The starting design is an antibody Fv directed at an HTH domain-containing protein from Eubacteriales.

Target: MIITEILKHGRENATRADELAAKLETTPRGLRSQIMRARDAGEIILYAPGGYGGYFLPSDDPEIAQKEMSAFYHVQAARCKHGLKAIAPVARKLGIPLGQLDFESEETL

Starting design: VH: QITLKESGPTLVKPTQTLTLTCTVSGFSLASSIIHWIRQPPGKALEWLGVIWPDGSTNYNAAFMSRLTITKDNSKNQVVLTMNNMDPVDTATYYCARLDRYINFFAYWGQGTLVTVSS VL: DIQMTQSPSSLSASVGDRVTITCKASQDVVNVLAWYQQKPGKAPKLLIYDAFLRETGVPDRFSGSGYGTDFTFTISSLQPEDIATYFCQQNYEPPATFGQGTKLEIK

Predicted starting complex, target first:
């Protein structure tokens, strides 16, 4: 099964991780791997945290979809920013310029 | 204009069942996620539970044995039922909606104070 | 459950003062934290979400910062209408949990 064919559009239709893993007949680790591969392929798969959360595709309404994507972006960007802050002292000791990370390079993981 | 309003009894005796109704307007209940949150006098807010558009629910584990949330889309109503009320359940009860675009409660009812005493 | 601890529990300040309230989560909540204002007899009003973003219509004097477990809410120049109790809330992991509140009074 393809994960984007199971997921629904809009945050109100999010599928919880345990339910999604069951539908895909996979483990929680397997689910995260499938999500990662789909995102690497360019699919926009959003996540809403909290007890009402889960995975969803952007709403069919473009204005709502933009806001859903923005909400997801702000949380994930904060994680990335603080990840870079955590490695900054080490990068300075190693002489590695953090500002030259290449997200599109096939040479990186 | 988006509104939520709680209604129901303001006085309940210990062991009785509380039923509160949240009446909504200005948005479609059929496509909305509605939460119940309470605030004991002078204390922190406590999240009780949530109901999704499809009618599925999730409850705070501390209350799940006595808590039921249901809805009627045709009446624009969400109903909270809490069994076996105790004086410690005295609180102002709110229904609330997340902002559809952010993950926090942007819309609240005015709240209704429920006192549990004999 | 993630415990949210606010400091101070109450505070008194003059109009024009800078006011700072802190909130500490017992576990990492990334930036999935909000600040609410609650006036007596009223429902909470969302002011700040995702630690630092202002809700529509919230004045510039209200701001937030922080990441992970330690968060700060600031009123840059206190106004008379800012008399209220202020709460933080995490929504990173269920159940959603709230700070005990900081009661702000104007001298």
């Amino acid at each position: 099964m393809i994960i984007t064919e199971i997921l629904k559009h809009g945050r109100e239709n999010a599928t919880r991780a345990d339910e999604l893993a069951a539908k895909l007949e996979t483990t929680p680790r397997g689910l995260r791997s499938q999500i990662m591969r789909a995102r690497d392929a360019g699919e926009i798969i959003l996540y809403a945290p909290g007890g009402y959360g889960g995975y969803f595709l952007p709403s069919d309404d473009p204005e709502i979809a933009q806001k859903e994507m923005s909400a997801f972006y702000h949380v994930q960007a904060a994680r990335c920013k603080h990840g870079l802050k955590a490695i900054a002292p080490v990068a300075r000791k190693l002489g590695i310029p953090l500002g030259q990370l290449d997200f599109e390079s096939e040479e990186t993981l | 204009q988006i509104t939520l309003k709680e209604s129901g009894p303001t006085l309940v005796k210990p062991t009785q069942t509380l039923t509160l109704t949240c009446t909504v307007s200005g948005f479609s209940l059929a496509s909305s996620i509605i939460h119940w949150i309470r605030q004991p006098p002078g204390k922190a807010l406590e999240w009780l539970g949530v109901i999704w558009p499809d009618g599925s629910t999730n409850y705070n584990a501390a209350f799940m044995s006595r808590l039921t949330i249901t809805k009627d889309n045709s009446k624009n109503q969400v109903v909270l039922t809490m069994n076996n009320m105790d004086p410690v359940d005295t609180a102002t009860y709110y229904c609330a909606r997340l902002d559809r675009y952010i993950n926090f409660f942007a819309y609240w009812g005015q709240g209704t104070l429920v006192t549990v005493s004999s | 459950d993630i415990q949210m601890t606010q400091s101070p529990s109450s505070l008194s300040a003059s109009v024009g003062d800078r006011v700072t309230i802190t909130c500490k989560a017992s576990q990492d909540v990334v930036n999935v934290l909000a600040w609410y204002q609650q006036k007596p007899g009223k429902a909470p009003k969302l002011l700040i979400y995702d630690a630092f973003l202002r809700e529509t219509g919230v004045p510039d004097r209200f701001s937030g910062s922080g990441y992970g477990t330690d968060f700060t809410f600031t009123i840059s120049s206190l106004q008379p209408e800012d008399i209220a109790t202020y709460f933080c809330q995490q929504n990173y992991e269920p159940p959603a949990t709230f700070g005990q509140g900081t009661k702000l009074e104007i001298k």

All structures and binding effects here are computed, and would need confirming by experiment. Numbering is sequential along each chain, and binder residues are marked VH or VL.

In the starting pose, VH His35, Trp52 and Leu98 and VL Asn91 gather around Tyr52 in a target loop. VH Tyr101 rests on target Ile64, and the VH Ile102 backbone hydrogen-bonds to target Arg11. VL Val32 meets target Pro49, while VL Asn31 and Tyr67 lie along the target helix bearing Val75, Ala78, Arg79 and His82.

Is VH Arg100Glu/Tyr101Met/Asn103Ser with VL Val30Asn a weaker or stronger partner for the target? Apart from VH Tyr101 on target Ile64, the original residues make only glancing contacts.

Result: Far weaker, the prediction suggests. No reliable pose emerges, so the loss cannot be traced to one mutation.

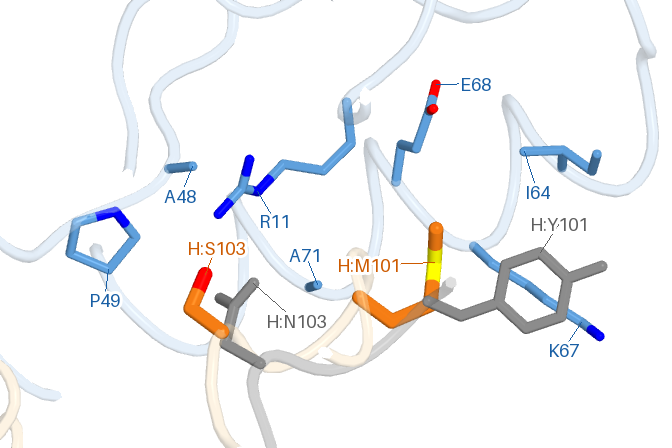
VH Tyr101Met/Asn103Ser near target Arg11, Ile64 and Lys67, with old side chains gray, new ones orange and target residues blue. The close-ups each come from a single predicted structure, whose polar contacts are dashed; only those that persist from model to model count as bonds in the text.

Is binding diminished by VH His35Ile, which replaces a ring lying against target Tyr52?

Result: No, predicted binding is undiminished, and the baseline stays. The new isoleucine makes no lasting contact, but VH Ile33 now meets target Tyr52 and may compensate.

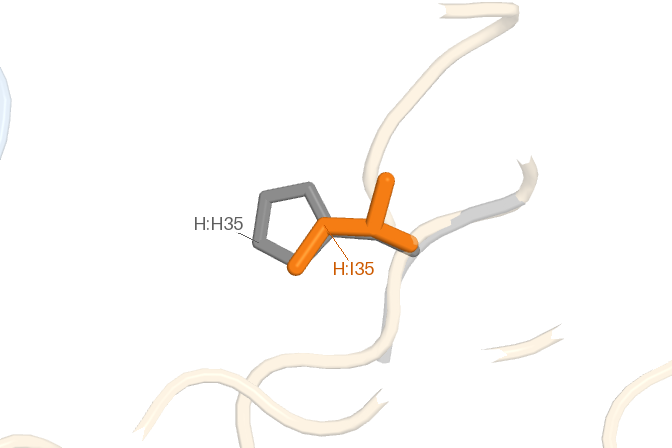
VH His35Ile, with the old binder overlaid on the new pose.

Is VH Tyr101Pro expected to increase affinity? The tyrosine leans on target Ile64.

Result: Yes, an increase is expected, and this becomes the baseline. In a shifted pose, proline touches target Glu12 and its backbone hydrogen-bonds to target Arg11. VH Arg100 bonds to the target Glu12 backbone, and VL Val30 and Phe52 reach target Val75 and Ser70, respectively. Proline's restricted backbone may favor this loop shape.

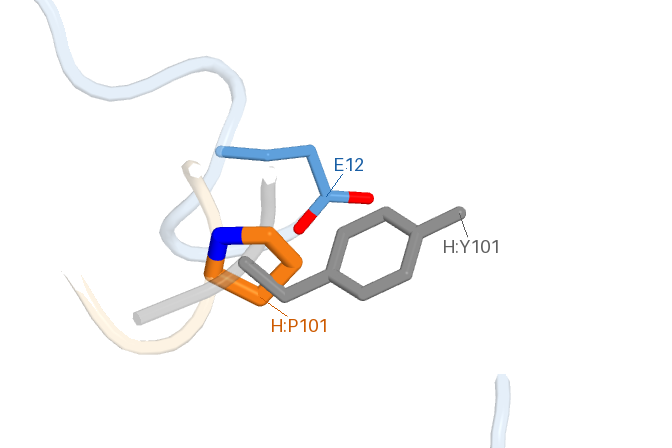
VH Tyr101Pro beside target Glu12, with the old binder overlaid on the new pose.

Does VL Arg54Tyr reduce binding? The arginine only grazes target Lys67.

Result: Yes, it reduces predicted binding. Tyrosine grazes the same lysine, so the contacts leave the loss unexplained.

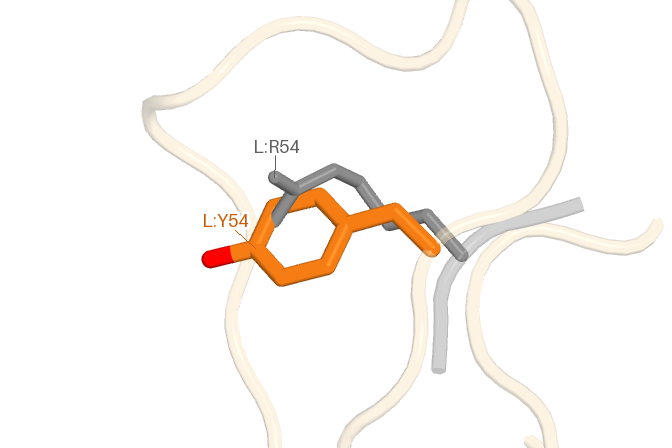
The site of VL Arg54Tyr.

Can VL Tyr49Asn/Asp50Ile be regarded as beneficial? The tyrosine brushes target Arg11 and Lys67, and the aspartate forms a salt bridge with that arginine.

Result: No, it is predicted to be detrimental. Isoleucine settles on target His74 as the pose moves. Despite new contacts elsewhere, the salt bridge disappears, as do the hydrogen bonds from VH Arg100 to target Glu12 and VH Pro101 to target Arg11. The charge pair may have anchored this arrangement.

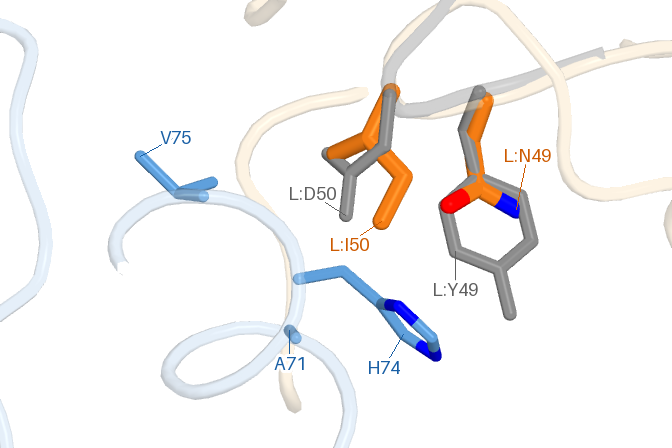
VL Tyr49Asn/Asp50Ile with target Ala71, His74 and Val75, the old binder overlaid on the new pose.

Is VH Leu98Tyr/Arg100Leu with VL Val32Ile/Phe52Met a weaker or stronger partner? The original VH pair engages target Tyr52 and Glu12, and the VL pair covers target Pro49, Ser70, Ala71 and His74.

Result: Much weaker in the model, with no dependable pose. Crowding near target Tyr52 and loss of arginine's hydrogen bonds are both plausible causes.

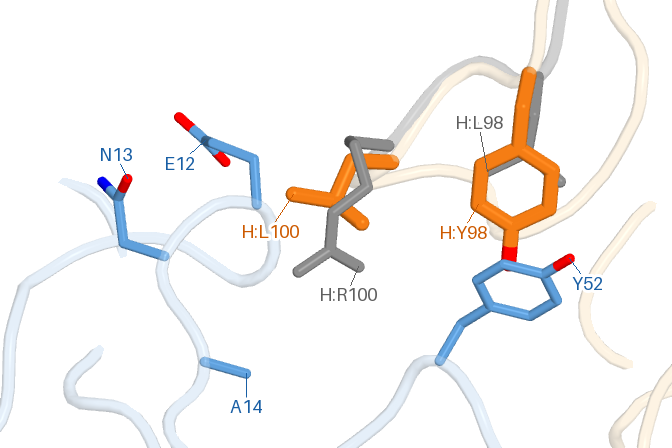
VH Leu98Tyr/Arg100Leu near target Glu12 and Tyr52, with the mutant overlaid on the earlier pose.

Is binding diminished by VH Asn103Leu with VL Tyr49Glu/Asp50Glu/Tyr92Arg? In the baseline, VH Asn103 and VL Tyr92 hold the target's Pro49–Tyr52 loop, while VL Asp50 pairs with target Arg11 and VL Tyr49 skims it.

Result: Yes, predicted binding is greatly diminished. Several charges change together, and without a trustworthy pose their effects cannot be separated.

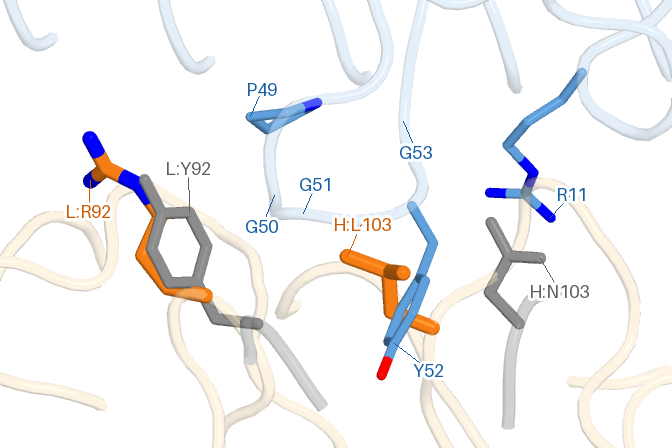
VH Asn103Leu and VL Tyr92Arg near target Arg11 and the Pro49–Gly53 loop.

Is VH Trp52Tyr/Pro101Arg expected to increase affinity? The tryptophan lies against target Tyr52, and the proline engages target Arg11 and Glu12.

Result: Yes, an increase is expected, and both mutations join the baseline. The new residues touch the target only lightly, but VH Asn103 gains a hydrogen bond to the target Tyr52 backbone and VL Asp50 meets target Ala71. Arginine's positive charge may suit nearby target Glu12.

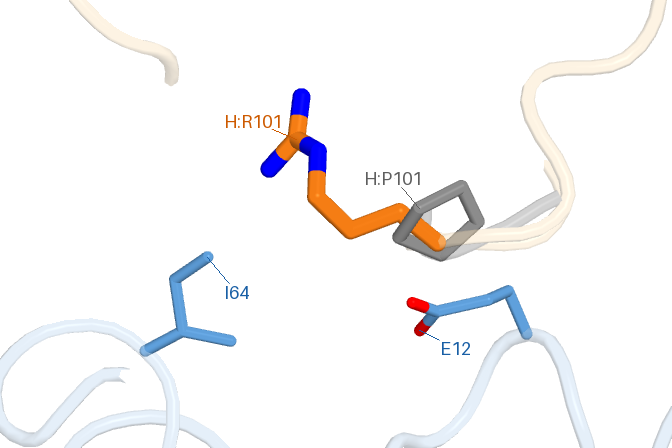
VH Pro101Arg with target Glu12 and Ile64.

Does VH Arg101Trp reduce binding? The arginine lightly touches target Arg11, Glu12 and Ile64.

Result: Yes, modelled binding falls. Tryptophan presses against all three, plus target Lys67 and Glu68, and adds hydrogen bonds. However, VH Ile102 and Asn103 lose theirs to target Arg11 and Tyr52, suggesting that the bulky ring gains contact at its neighbors' expense.

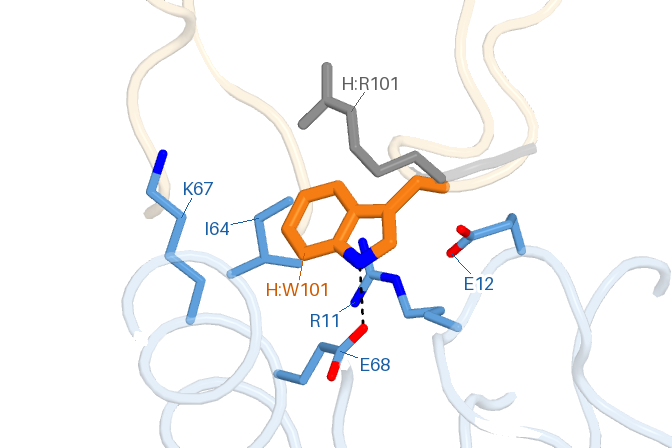
VH Arg101Trp among target Arg11, Glu12, Ile64, Lys67 and Glu68.

Can VH Tyr52Lys with VL Asn91Gln be regarded as beneficial? Both original residues border target Tyr52, the asparagine more closely.

Result: No, it is predicted to be inconsequential and is not kept. Glutamine preserves the packing, while lysine makes no stable contact, apparently at a position with little to lose.

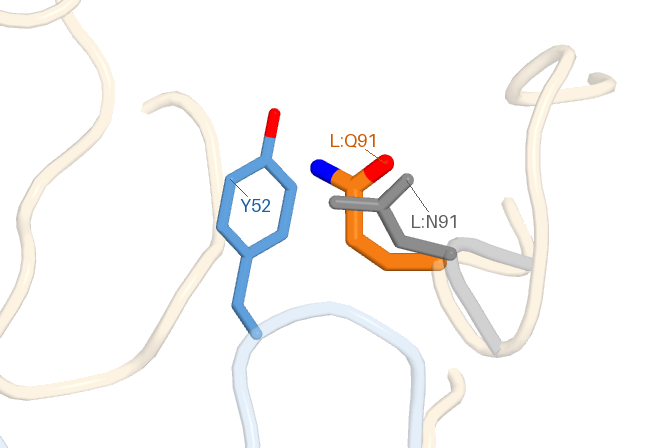
VL Asn91Gln beside target Tyr52.

Is VH Asn103Gln a weaker or stronger partner? The asparagine sits against target Tyr52 and hydrogen-bonds to its backbone.

Result: Apparently neither, by prediction, so the baseline stands. The longer amide keeps both interactions, although VH Ile102 loses its bond to target Arg11.

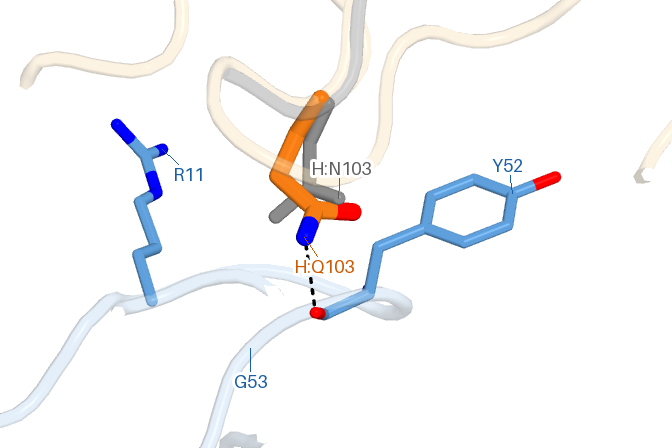
VH Asn103Gln with target Arg11, Tyr52 and Gly53.

Is binding diminished by VH Leu98Asn/Arg100Leu/Asn103Asp with VL Asn31Ser? VH Leu98 and Asn103 flank target Tyr52, VH Arg100 meets target Glu12, and VL Asn31 meets target Val75.

Result: Yes, computed binding drops sharply, leaving no credible pose. Lost hydrophobic packing and a more negative loop near target Glu12 could both contribute.

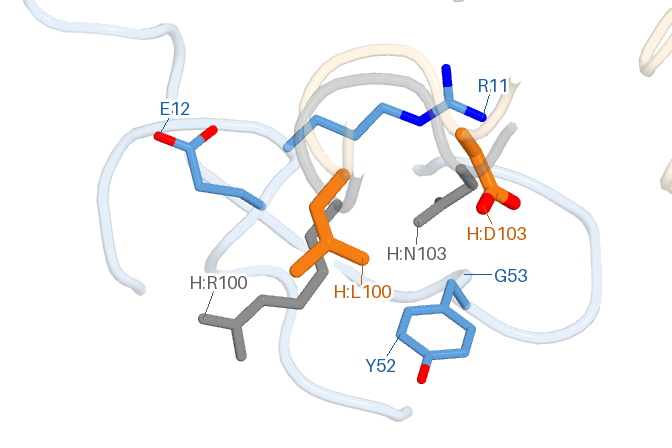
VH Arg100Leu/Asn103Asp near target Arg11, Glu12 and Tyr52.

Is VL Val30Leu/Val32Ala expected to increase affinity? Both valines contact target Pro49, and VL Val30 also reaches target Val75.

Result: No, a decrease is expected. Leucine keeps only the proline contact, and alanine has no stable one. VL Tyr92 loses its packing against target Gly50 and its backbone bond to target Gly51, which new contacts at target Tyr52 seemingly fail to offset. The valines probably fit this surface better.

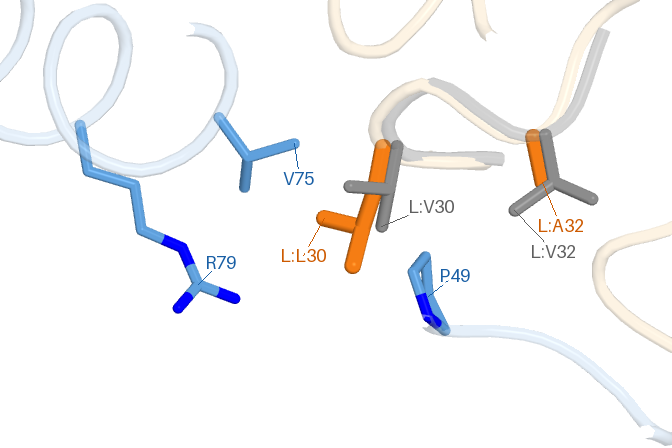
VL Val30Leu/Val32Ala with target Pro49, Val75 and Arg79.

Does VL Tyr49Phe/Leu53Lys reduce binding? The tyrosine skims target Arg11 and Lys67, and the leucine rests on that lysine.

Result: Yes, it greatly reduces predicted binding, and the pose is uncertain. A new positive charge may be repelled by this basic patch, though the lost hydroxyl could also matter.

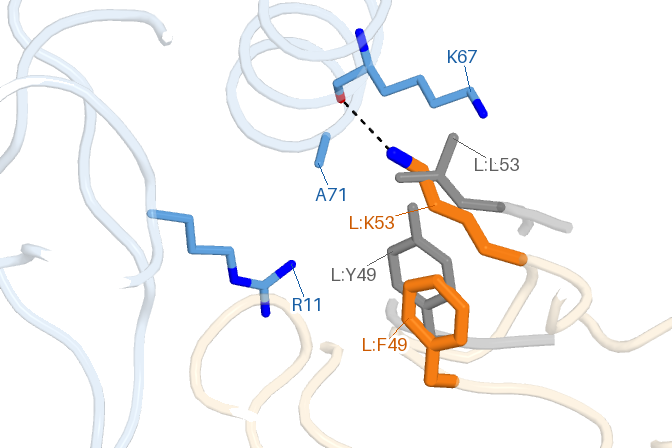
VL Tyr49Phe/Leu53Lys near target Arg11, Lys67 and Ala71.

Can VH Ile33Trp/His35Ile/Ile102Gln with VL Pro94Glu be regarded as beneficial? VH Ile33 and His35 graze target Tyr52, the VH Ile102 backbone bonds to target Arg11, and VL Pro94 has no lasting contact.

Result: Yes, it is predicted to be beneficial, and all four enter the baseline. VL Glu94 lies against target Tyr52 and hydrogen-bonds to it, while VH Gln102 retains the backbone bond. VH Trp33 and Ile35 make little or no contact. A carboxylate suits the tyrosine hydroxyl, but the gain can be credited only to the set.

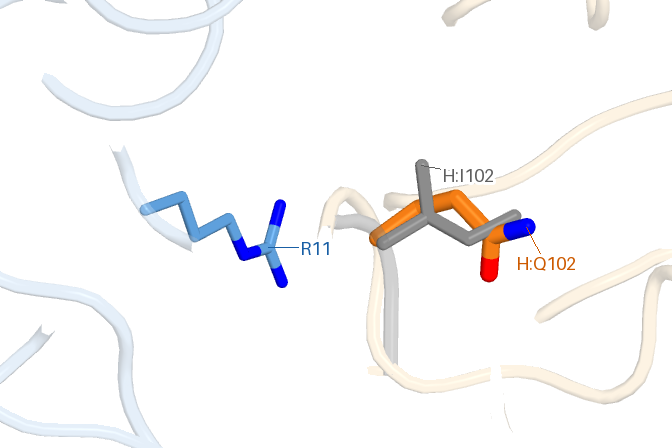
VH Ile102Gln beside target Arg11.

Is VH Tyr52Trp a weaker or stronger partner? The binder's tyrosine only just reaches target Tyr52.

Result: Neither, it appears from the model, and the baseline is unchanged. Tryptophan makes fuller contact without benefit, hinting that the earlier VH Trp52Tyr/Pro101Arg gain owes more to the arginine.

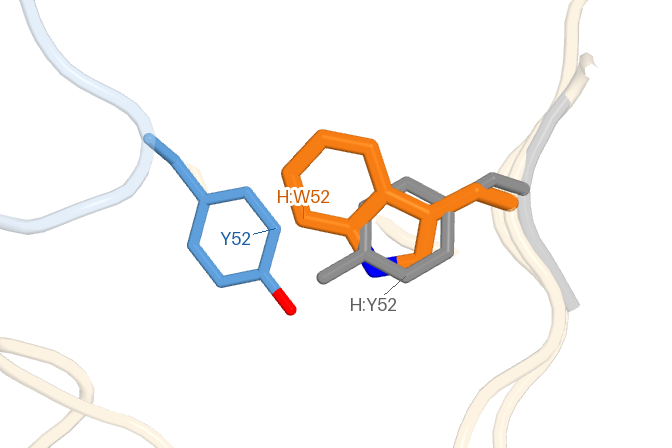
VH Tyr52Trp beside target Tyr52.

Is binding diminished by VL Leu53Asp/Tyr92Ile? The leucine lies along target Lys67, while the tyrosine covers target Gly50 and bonds backbone to backbone with target Gly51.

Result: Yes, predicted binding is severely diminished. Isoleucine keeps both glycine contacts, but aspartate merely brushes target Lys67 and Ala71. Leucine's packing against the lysine's hydrocarbon stem may matter more than an opposite charge, although losing the aromatic ring could contribute too.

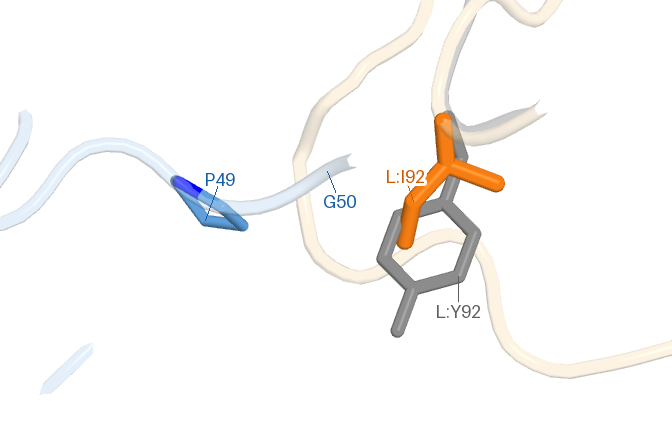
VL Tyr92Ile with target Pro49 and Gly50.

The best design carries VH Ile33Trp/His35Ile/Trp52Tyr/Tyr101Arg/Ile102Gln and VL Pro94Glu. It is predicted to bind far better than the start, with a confidently modelled interface.

Final design: VH: QITLKESGPTLVKPTQTLTLTCTVSGFSLASSWIIWIRQPPGKALEWLGVIYPDGSTNYNAAFMSRLTITKDNSKNQVVLTMNNMDPVDTATYYCARLDRRQNFFAYWGQGTLVTVSS VL: DIQMTQSPSSLSASVGDRVTITCKASQDVVNVLAWYQQKPGKAPKLLIYDAFLRETGVPDRFSGSGYGTDFTFTISSLQPEDIATYFCQQNYEEPATFGQGTKLEIK

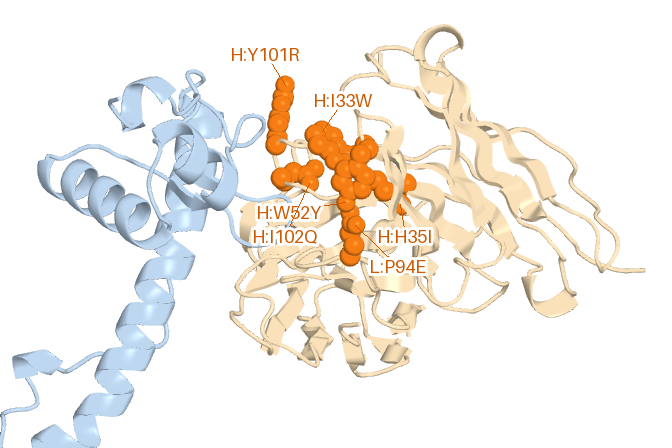
The final complex, with the target pale blue, the binder pale orange and side chains that differ from the start as orange spheres.

What does this target want from a binder? The predictions favor surrounding target Tyr52 with hydrophobic VH Leu98, amides at VH 103 and VL 91, and a hydrogen-bond acceptor such as VL Glu94. At target Arg11 and Glu12, they favor complementary charges from VL Asp50 and VH Arg100 and Arg101, plus a backbone bond from VH 102. Compact valines at VL 30 and 32 suit target Pro49, with VL Tyr92 on the adjoining glycines and VL Phe52, Leu53 and Tyr67 supplying nonpolar surface along the helix. Many of these preferences are inferred from combined mutations.

VH 35 and 52 appear tolerant. The predictions disfavor large aromatics at VH 101, tyrosine at VL 54, and combinations that put a charge at VL 53 or remove VH Arg100 or VL Asp50. They also caution against extra contacts that cost existing hydrogen bonds.